Scientist: How does an antibody grip a proline-rich loop, with few polar handles, beside helices studded with charges? That is the problem posed by this DUF967 domain protein from leotiomyceta.

Target sequence: MSPKVYSARHQGSTSHDVATGPIPSPPTDLEAVKADGDSFTFDQFTVDDAWTLGNLLRQRLTQFAHEKPTLVSIALANSQQVVFQCAVGSGTAPDNEVWVARKRRTVLRFGCSTWLMHCKFKGDEEVFRAKYGMDAAMAAGYAIHGGAVPIRVRGVEGVVAVVVVSGLKQHEDHGVIVETVKGYWQEI

Starting antibody Fv: VH: QVQLQESGPGLVKPSETLSVTCTVSGGSVSLRLYSWGWIRQPPGKGLEWIGSIDYSRKTNYNPSLKSRVTISVDTSKNQFSLKLSSVTAADTAVYYCARGFGFYSYSDSRKKHYTFYHWGQGTLVTVSS VL: DIQMTQSPSTLSASVGDSVTITCRASQSVDDALAWYQQKPGKAPKLLIYKADDLVSGVPSRFSGSGSGTEFTLTISSLQPDDFATYYCQQQWSYPYTFGQGTKLEIK

This is the structural model for those sequences.
């Protein structure tokens, strides 16, 4: 079955539709995750689209910033060029960037969200490492914690970009990406 | 920020249709992952869930009211509405609109549930001759 | 329909006390249970969902626990702002039924 394709919404409203309140949770069933919210295929994904997505995520995450600051990062898959990154709220640490890098590497290697990987292994990192033959040093470069999602483009094989959120609970880090894409882009 | 505002008739005669409209600002009634619900509270009594409609226009109604309830969405006005037919004095209540966000339960990861974070201030509708 | 029974119906306590309100479901609702606070003339305010997930901005003295058929809301070190009516709501299956409420009054 062809993937759902997302396109920038046509102007029909002048208001900015950034949600407030709790972040809707993603499913934990593997087939439900694969069917919706594991990855997003766009008709295009330019630097301007990355800017828009990054700013929408920043705005959505600001309401949590006093309790849990976060980091948003969007990088191209091919070159790993960062095209958007920001800290949301005071109190992030260099360790937040380590988590961003680990989550991004997982998406780039496995072609799926870190939330799907979490659900597949039920959060058991030892089973994950063993399945892929990783030693401790290799495994330290990956994460099966929600918050990183592949971006794909119709007609292009492979992952084009990776969007990462780090700093909330892992289901919230993943869920905010899903909510934001579905809230601002429309299926065609 | 998302705000919900009820507007209703105040007074409805028995046997007529009660109609309340919720106007949504700072957000869209078409947002995916959300549900739009109606809850009522008779004066001095507890809360009763009436029904909901999601972004795909699927409706769920309280069976105790099902034959009398219609919930609908008007995307052009960014509103959703409740109609309750054949009212009696028992339908006198404060009527709330609310937006529910989705989550999944632990034991059935395919079953989606909603809880209500954003509420309107409520509007009293009295059924009296 | 899943019936939700709260206890107690009324609870008197002093500032600084800790209190527990219970909610019992007639059948399992897994973890799909929310707690709301309501003050006179105001809409309900969501405190906790999914049994124990505290809403951002709600004070940490509020906590929830339970699964299946029995749930508790605990408020430690009561503040004047906490005197209100509390409702549980199951969100496992339609209709999403509420408990009858617990009024928390100042002693």
């Amino acid at each position: 079955m062809s993937p759902k394709v997302y396109s920038a919404r046509h102007q029909g409203s002048t208001s900015h539709d950034v949600a407030t309140g709790p972040i809707p949770s993603p499913p934990t069933d593997l087939e439900a995750v694969k069917a919706d919210g594991d990855s997003f295929t766009f008709d295009q994904f330019t630097v301007d689209d990355a800017w828009t997505l990054g700013n929408l995520l920043r705005q959505r995450l600001t309401q949590f910033a006093h309790e849990k600051p976060t980091l948003v990062s969007i990088a191209l898959a091919n070159s790993q060029q960062v095209v958007f990154q920001c800290a949301v709220g005071s109190g992030t640490a260099p360790d937040n960037e380590v988590w961003v890098a680990r989550k991004r590497r997982t998406v780039l290697r496995f072609g799926c969200s870190t939330w799907l990987m979490h659900c597949k292994f039920k959060g058991d990192e030892e089973v994950f490492r063993a399945k892929y033959g990783m030693d401790a040093a290799m495994a330290a470069g990956y994460a099966i914690h929600g918050g990183a999602v592949p971006i794909r483009v119709r007609g292009v094989e492979g992952v084009v970009a990776v969007v990462v959120v780090s700093g909330l609970k892992q289901h919230e880090d993943h869920g905010v990406i899903v909510e934001t894409v579905k809230g601002y882009w429309q299926e065609i | 920020q998302v705000q919900l505002q009820e507007s209703g008739p105040g007074l409805v005669k028995p046997s007529e249709t009660l109609s309340v409209t919720c106007t949504v600002s700072g957000g869209s009634v078409s947002l995916r992952l959300y549900s739009w619900g109606w809850i009522r509270q008779p004066p001095g009594k507890g809360l009763e869930w009436i029904g909901s409609i999601d972004y795909s226009r699927k409706t769920n109604y309280n069976p105790s009211l099902k034959s009398r309830v219609t919930i609908s969405v008007d995307t052009s006005k960014n509103q959703f509405s409740l109609k309750l037919s054949s009212v009696t004095a028992a339908d006198t209540a404060v009527y709330y609109c609310a937006r529910g966000f989705g989550f999944y339960s632990y034991s059935d990861s395919r079953k989606k549930h909603y809880t209500f974070y954003h509420w309107g201030q409520g509007t009293l509708v009295t059924v009296s001759s | 329909d899943i019936q939700m029974t709260q206890s107690p119906s009324t609870l008197s306590a002093s500032v600084g006390d800790s209190v527990t309100i219970t909610c019992r479901a007639s059948q399992s609702v897994d973890d799909a249970l929310a707690w709301y606070q309501q003050k006179p003339g105001k809409a309900p305010k969501l405190l906790i969902y999914k049994a124990d997930d505290l809403v951002s901005g709600v004070p940490s003295r509020f906590s929830g626990s339970g699964s299946g058929t029995e749930f508790t809301l605990t408020i430690s070190s009561l503040q004047p702002d906490d005197f209100a009516t509390y409702y549980c709501q199951q969100q496992w299956s339609y209709p999403y039924t509420f408990g009858q409420g617990t009024k928390l009054e100042i002693k």

Colleague: Every structure and effect here is predicted, with no measured binding data involved. Numbering is sequential along each chain. HC and LC mark the antibody's heavy and light chains, and unprefixed residues are the target's.

Scientist: HC R99 and HC H118, in CDR-H3, both hydrogen-bond to T20. Would HC R99->Q with HC H118->N leave binding unaffected?

Colleague: No, predicted binding drops sharply, and no reliable pose emerges. The shorter amides may not reach T20, though either mutation could be responsible.

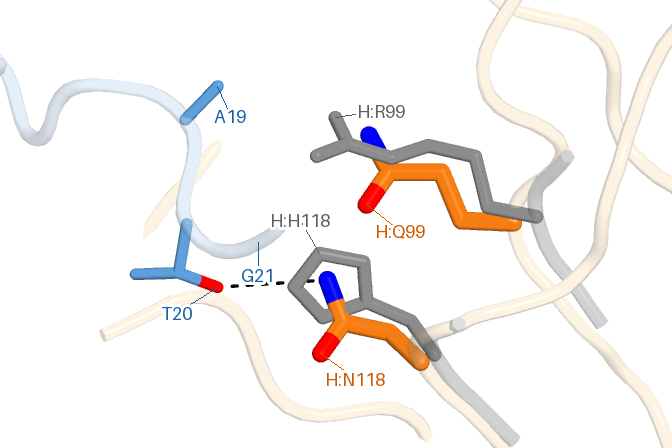
HC R99->Q and HC H118->N near A19, T20 and G21, with old side chains gray, new ones orange and target residues blue. Dashes in these pictures mark polar contacts in a single prediction; the description keeps to bonds found in a majority of the models.

Scientist: Are HC Y106->S and LC W92->Y, at CDR3 positions without steady target contact, likely to hurt?

Colleague: No, they are predicted to help, and become the running best. Neither new residue engages the target, so contacts don't explain the gain.

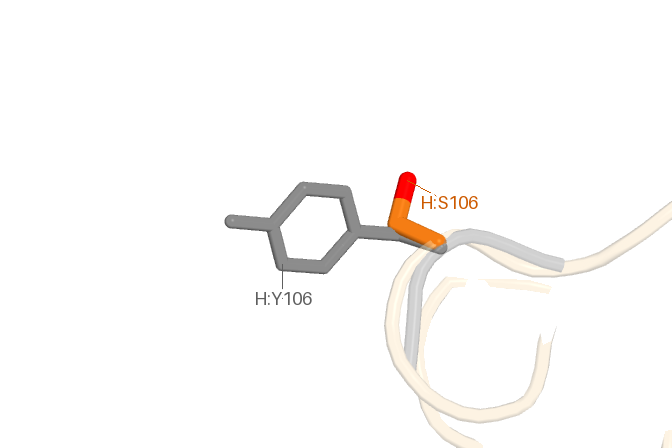
HC Y106->S, with no target residue close enough to draw.

Scientist: In CDR-H1, HC R32 rests against K182 and forms a salt bridge with E187, while HC K112 has no lasting contact. Is binding better with HC R32->K and HC K112->M?

Colleague: Yes, modelled binding improves, and both are kept. The lysine still meets K182 but loses the bridge, which therefore seems dispensable. The source of the gain is unclear.

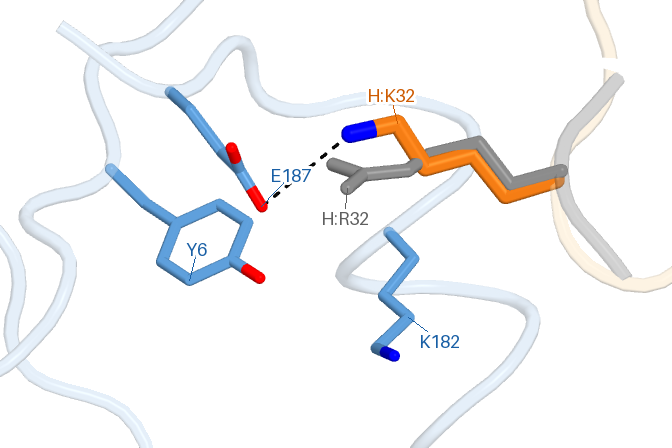
HC R32->K near Y6, K182 and E187.

Scientist: Consider HC H113->K, at a CDR-H3 position lacking steady contact. Does it raise, lower or preserve binding?

Colleague: It raises predicted binding and joins the running best. The lysine makes no steady contact either, so the effect may come indirectly, through charge or loop shape.

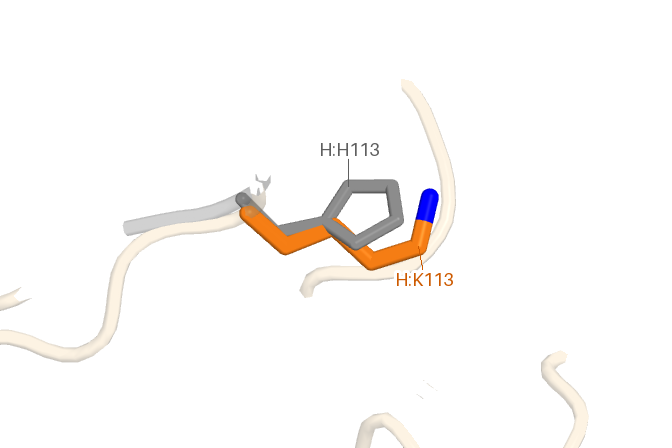
HC H113->K, with no target residue within drawing range.

Scientist: HC R110 lies against D29 and forms a salt bridge with it. Does HC R110->K bind more poorly than the running best?

Colleague: No, computed binding is comparable, and the running best stands. Lysine keeps the packing without the bridge, suggesting that this bridge adds little.

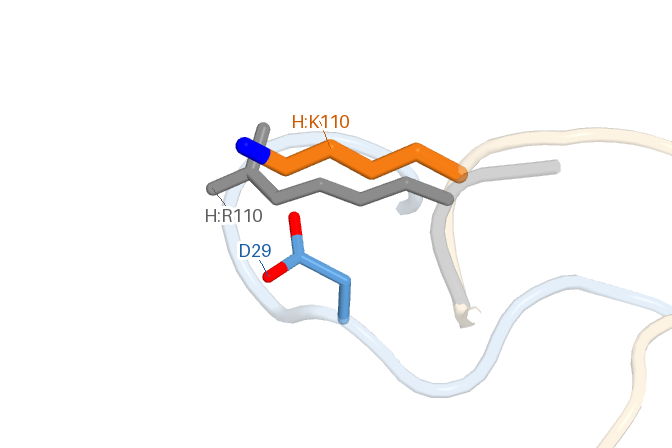
HC R110->K beside D29.

Scientist: Would pairing HC R110->K with HC S30->T, at a CDR-H1 position without steady contact, leave binding unaffected?

Colleague: Essentially yes, by prediction, so the pair is not adopted. The lysine again meets D29, and the threonine finds no partner.

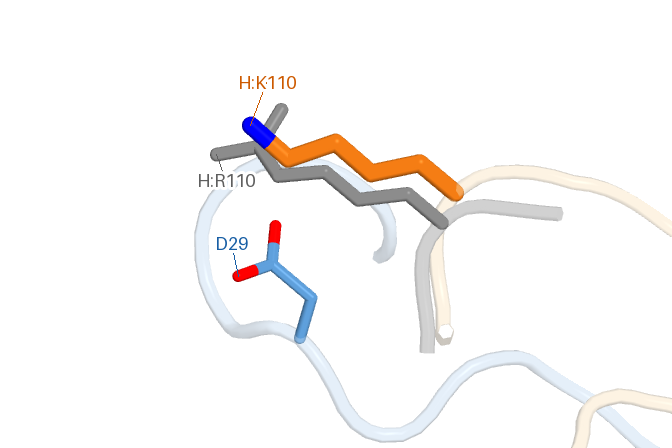
HC R110->K next to D29.

Scientist: HC L33 packs against P24 and E179, and HC F103 grazes S25. Are HC L33->T and HC F103->S likely to hurt?

Colleague: Yes, the predicted loss is large. The serine and LC K50 now meet S25, but the threonine only brushes P24. HC Y34 loses its packing on P24, and HC R110 on D29. Shrinking the leucine may loosen that hydrophobic patch, although this trial cannot separate the mutations.

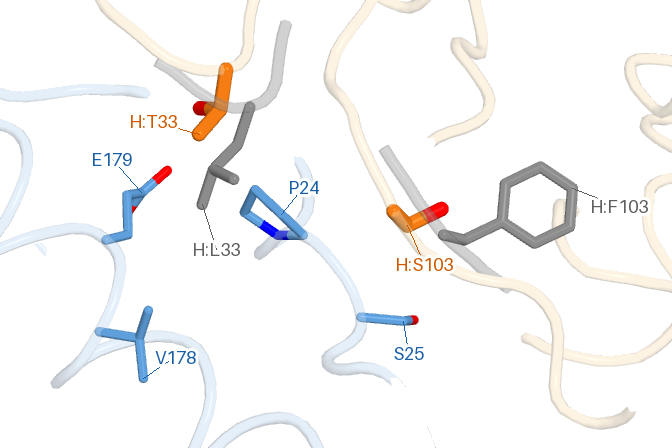
HC L33->T and HC F103->S near P24, S25, V178 and E179.

Scientist: HC Y34 contacts A19, P24 and E179, hydrogen-bonding to R60 and E179. LC D53, in CDR-L2, pairs with K169. Is binding better with HC Y34->D and LC D53->N?

Colleague: No, it is predicted to be far worse, with no dependable pose. Aspartate probably fails to cover the proline and may repel E179, while asparagine gives up the charge facing K169. Either could matter.

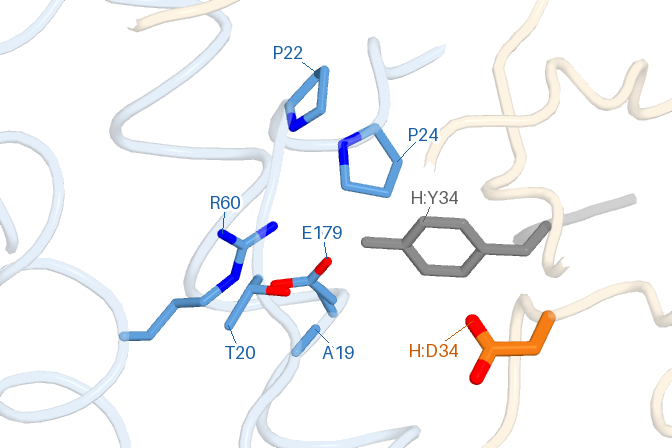
HC Y34->D near A19, T20, P22, P24, R60 and E179.

Scientist: Consider HC G27->H and HC F103->T, where the present residues skim D17 and S25 respectively. What happens to binding?

Colleague: Predicted binding is preserved, and the running best stays. Histidine packs against V18 and A19 and hydrogen-bonds to their backbone, while threonine still skims S25. Extra contacts need not bring a net gain.

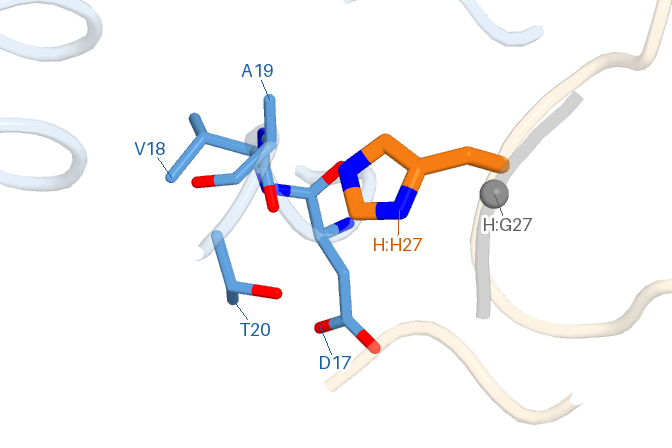
HC G27->H near D17, V18, A19 and T20.

Scientist: HC S35 and HC R57 lack steady contacts. HC S109 hydrogen-bonds to T28 and touches T28 and D29, and HC R110 bridges to D29. Does combining HC S35->A, HC R57->G, HC S109->G and HC R110->K weaken binding?

Colleague: No, modelled binding strengthens, and all four carry forward. HC G109 forms backbone-to-backbone hydrogen bonds with T28 and D29, perhaps because glycine lets the loops approach closely. HC K110 still touches D29, HC A35 and HC G57 find no partners, and HC Y34 leaves A19. The lysine alone is neutral, and the other mutations are not isolated.

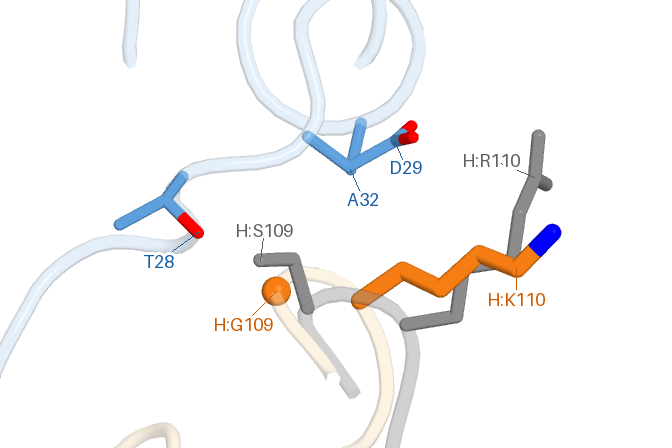
HC S109->G and HC R110->K near T28, D29 and A32.

Scientist: HC L31 grazes A19, and HC F101 lies against P22 and P24. Would HC L31->F with HC F101->W leave binding unaffected?

Colleague: No, predicted binding falls steeply. Tryptophan keeps both prolines and the new phenylalanine meets G183, but LC S56 loses its hydrogen bond to E67. The added bulk may shift the whole antibody.

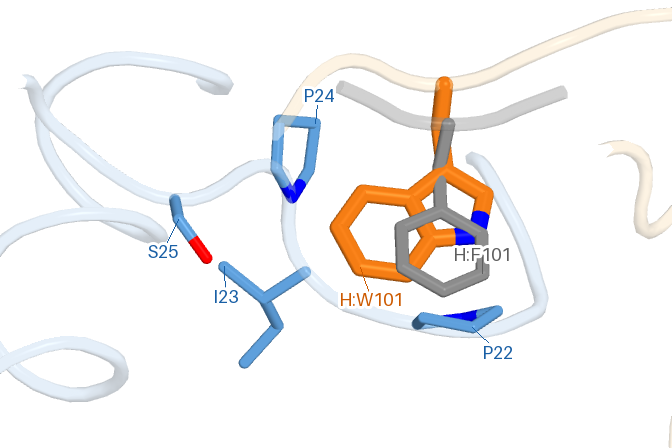
HC F101->W near P22, I23, P24 and S25.

Scientist: HC S28 has no steady contact, HC L33 now touches P24, E179 and K182, HC G102 pairs with the S25 backbone, and LC D53 bridges to K169. Would HC S28->G, HC L33->I, HC G102->A and LC D53->E hurt?

Colleague: Yes, computed binding declines. The backbone bond and salt bridge survive, but isoleucine retains only E179. HC K32 loses its packing on K182, and HC H118 on T20. Isoleucine's earlier branching may fit poorly, though the other mutations cloud that reading.

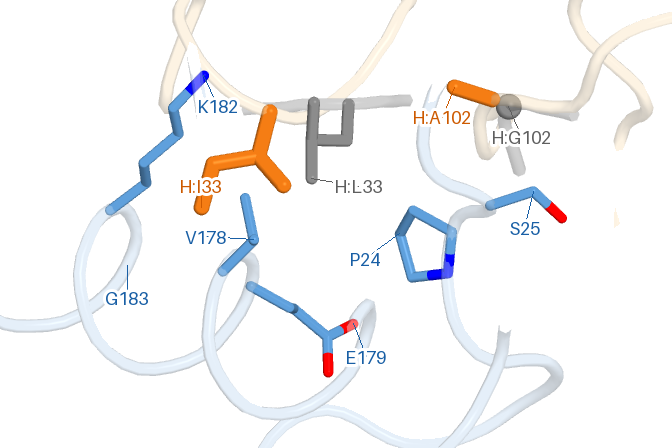
HC L33->I and HC G102->A near P24, S25, V178, E179, K182 and G183.

Scientist: HC L31 brushes A19, HC A35 has no partner, HC G109 bonds to the T28 and D29 backbone, and HC K110 touches D29. Is binding better with HC L31->Y plus the reversions HC A35->S, HC G109->S and HC K110->R?

Colleague: No, it is predicted to be worse. Tyrosine hydrogen-bonds to the D17 backbone, but serine replaces the glycine's backbone bonds with packing alone. Arginine touches D29 without a bridge, and HC L33 loses K182. This fits a benefit from glycine without proving one.

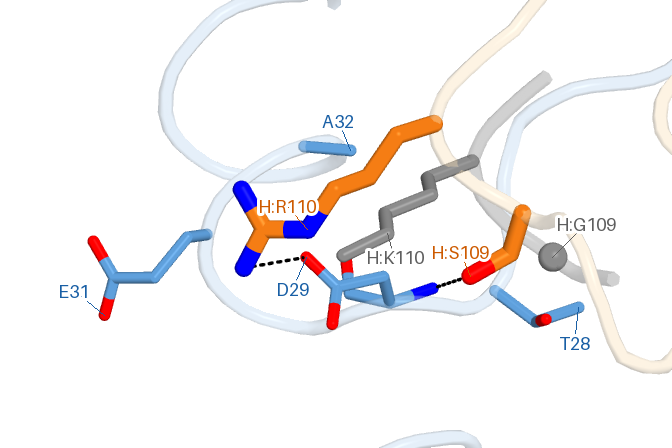
HC G109->S and HC K110->R near T28, D29, E31 and A32.

Scientist: Consider HC S28->H, HC L33->F, LC Y49->H and LC S56->K. HC S28 has no partner, HC L33 meets P24, E179 and K182, framework LC Y49 covers P22, and LC S56 touches F64 and hydrogen-bonds to E67. Which way does binding move?

Colleague: Sharply down, in the prediction. Phenylalanine adds V178, but LC H49 loses P22. LC K56 keeps F64 and engages Q63 instead of E67. LC G57 also loses E67, and HC H118 its packing on T20. The disrupted LC contacts plausibly contribute.

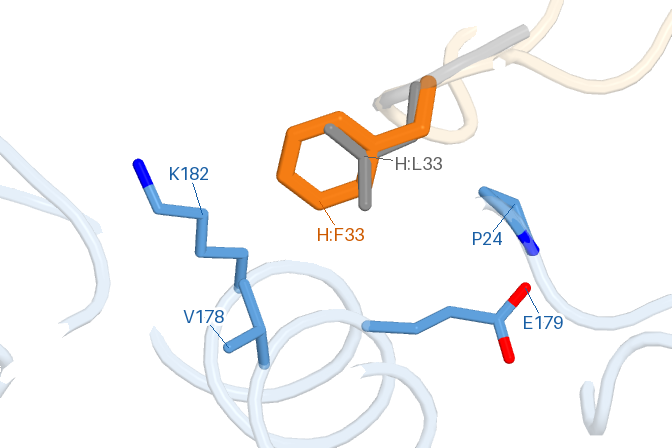
HC L33->F near P24, V178, E179 and K182.

Scientist: HC L33 has those same partners, and HC S106 has none. Does HC L33->G with HC S106->G bind more poorly than the running best?

Colleague: Yes, predicted binding is weaker. HC G33 hardly reaches P24, and HC H118 stops packing against T20, although the HC V2 backbone gains a hydrogen bond there. The missing leucine side chain is a likely cause, but greater CDR-H3 flexibility could contribute.

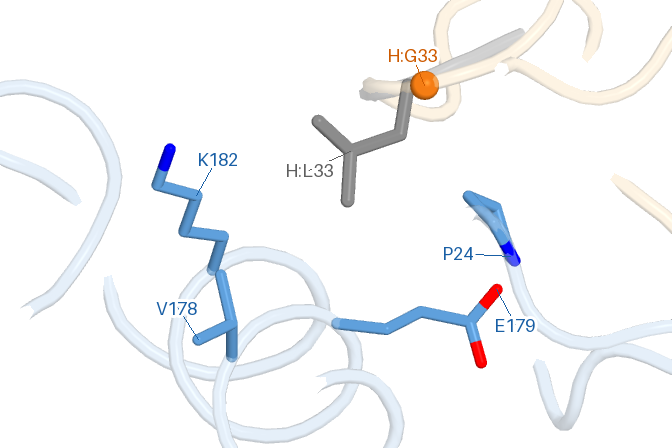
HC L33->G near P24, V178, E179 and K182.

Scientist: Which design is best overall?

Colleague: The one carrying HC R32->K, HC S35->A, HC R57->G, HC Y106->S, HC S109->G, HC R110->K, HC K112->M, HC H113->K and LC W92->Y. It is predicted to bind far better than the start, with a confidently modelled interface.

Final sequence: VH: QVQLQESGPGLVKPSETLSVTCTVSGGSVSLKLYAWGWIRQPPGKGLEWIGSIDYSGKTNYNPSLKSRVTISVDTSKNQFSLKLSSVTAADTAVYYCARGFGFYSSSDGKKMKYTFYHWGQGTLVTVSS VL: DIQMTQSPSTLSASVGDSVTITCRASQSVDDALAWYQQKPGKAPKLLIYKADDLVSGVPSRFSGSGSGTEFTLTISSLQPDDFATYYCQQQYSYPYTFGQGTKLEIK

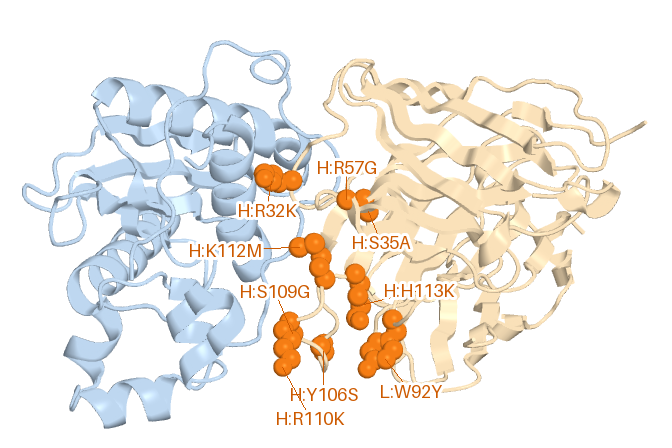
The final complex, with the target pale blue, the binder pale orange and side chains that differ from the start as orange spheres.

Scientist: So what does this target want from a binder?

Colleague: The predictions favor aromatic rings along the proline-rich loop, from HC Y34, HC F101, HC Y104, HC Y117 and LC Y49, with HC L33 spanning P24 and the neighboring helix. Glycines at HC 102 and HC 109 suit backbone pairing. Favored polar contacts include HC H118 with T20, HC Y34 with R60 and E179, LC D53 with K169, and LC S56 and LC G57 with E67. Salt bridges to D29 and E187 appear optional, and positions without direct contact can still bring gains.

The predictions argue against replacing HC L33, enlarging HC 31 and HC 101 together, shortening HC R99 and HC H118 together, or placing an acid at HC 34. Each warning comes from combined mutations, so individual blame remains uncertain.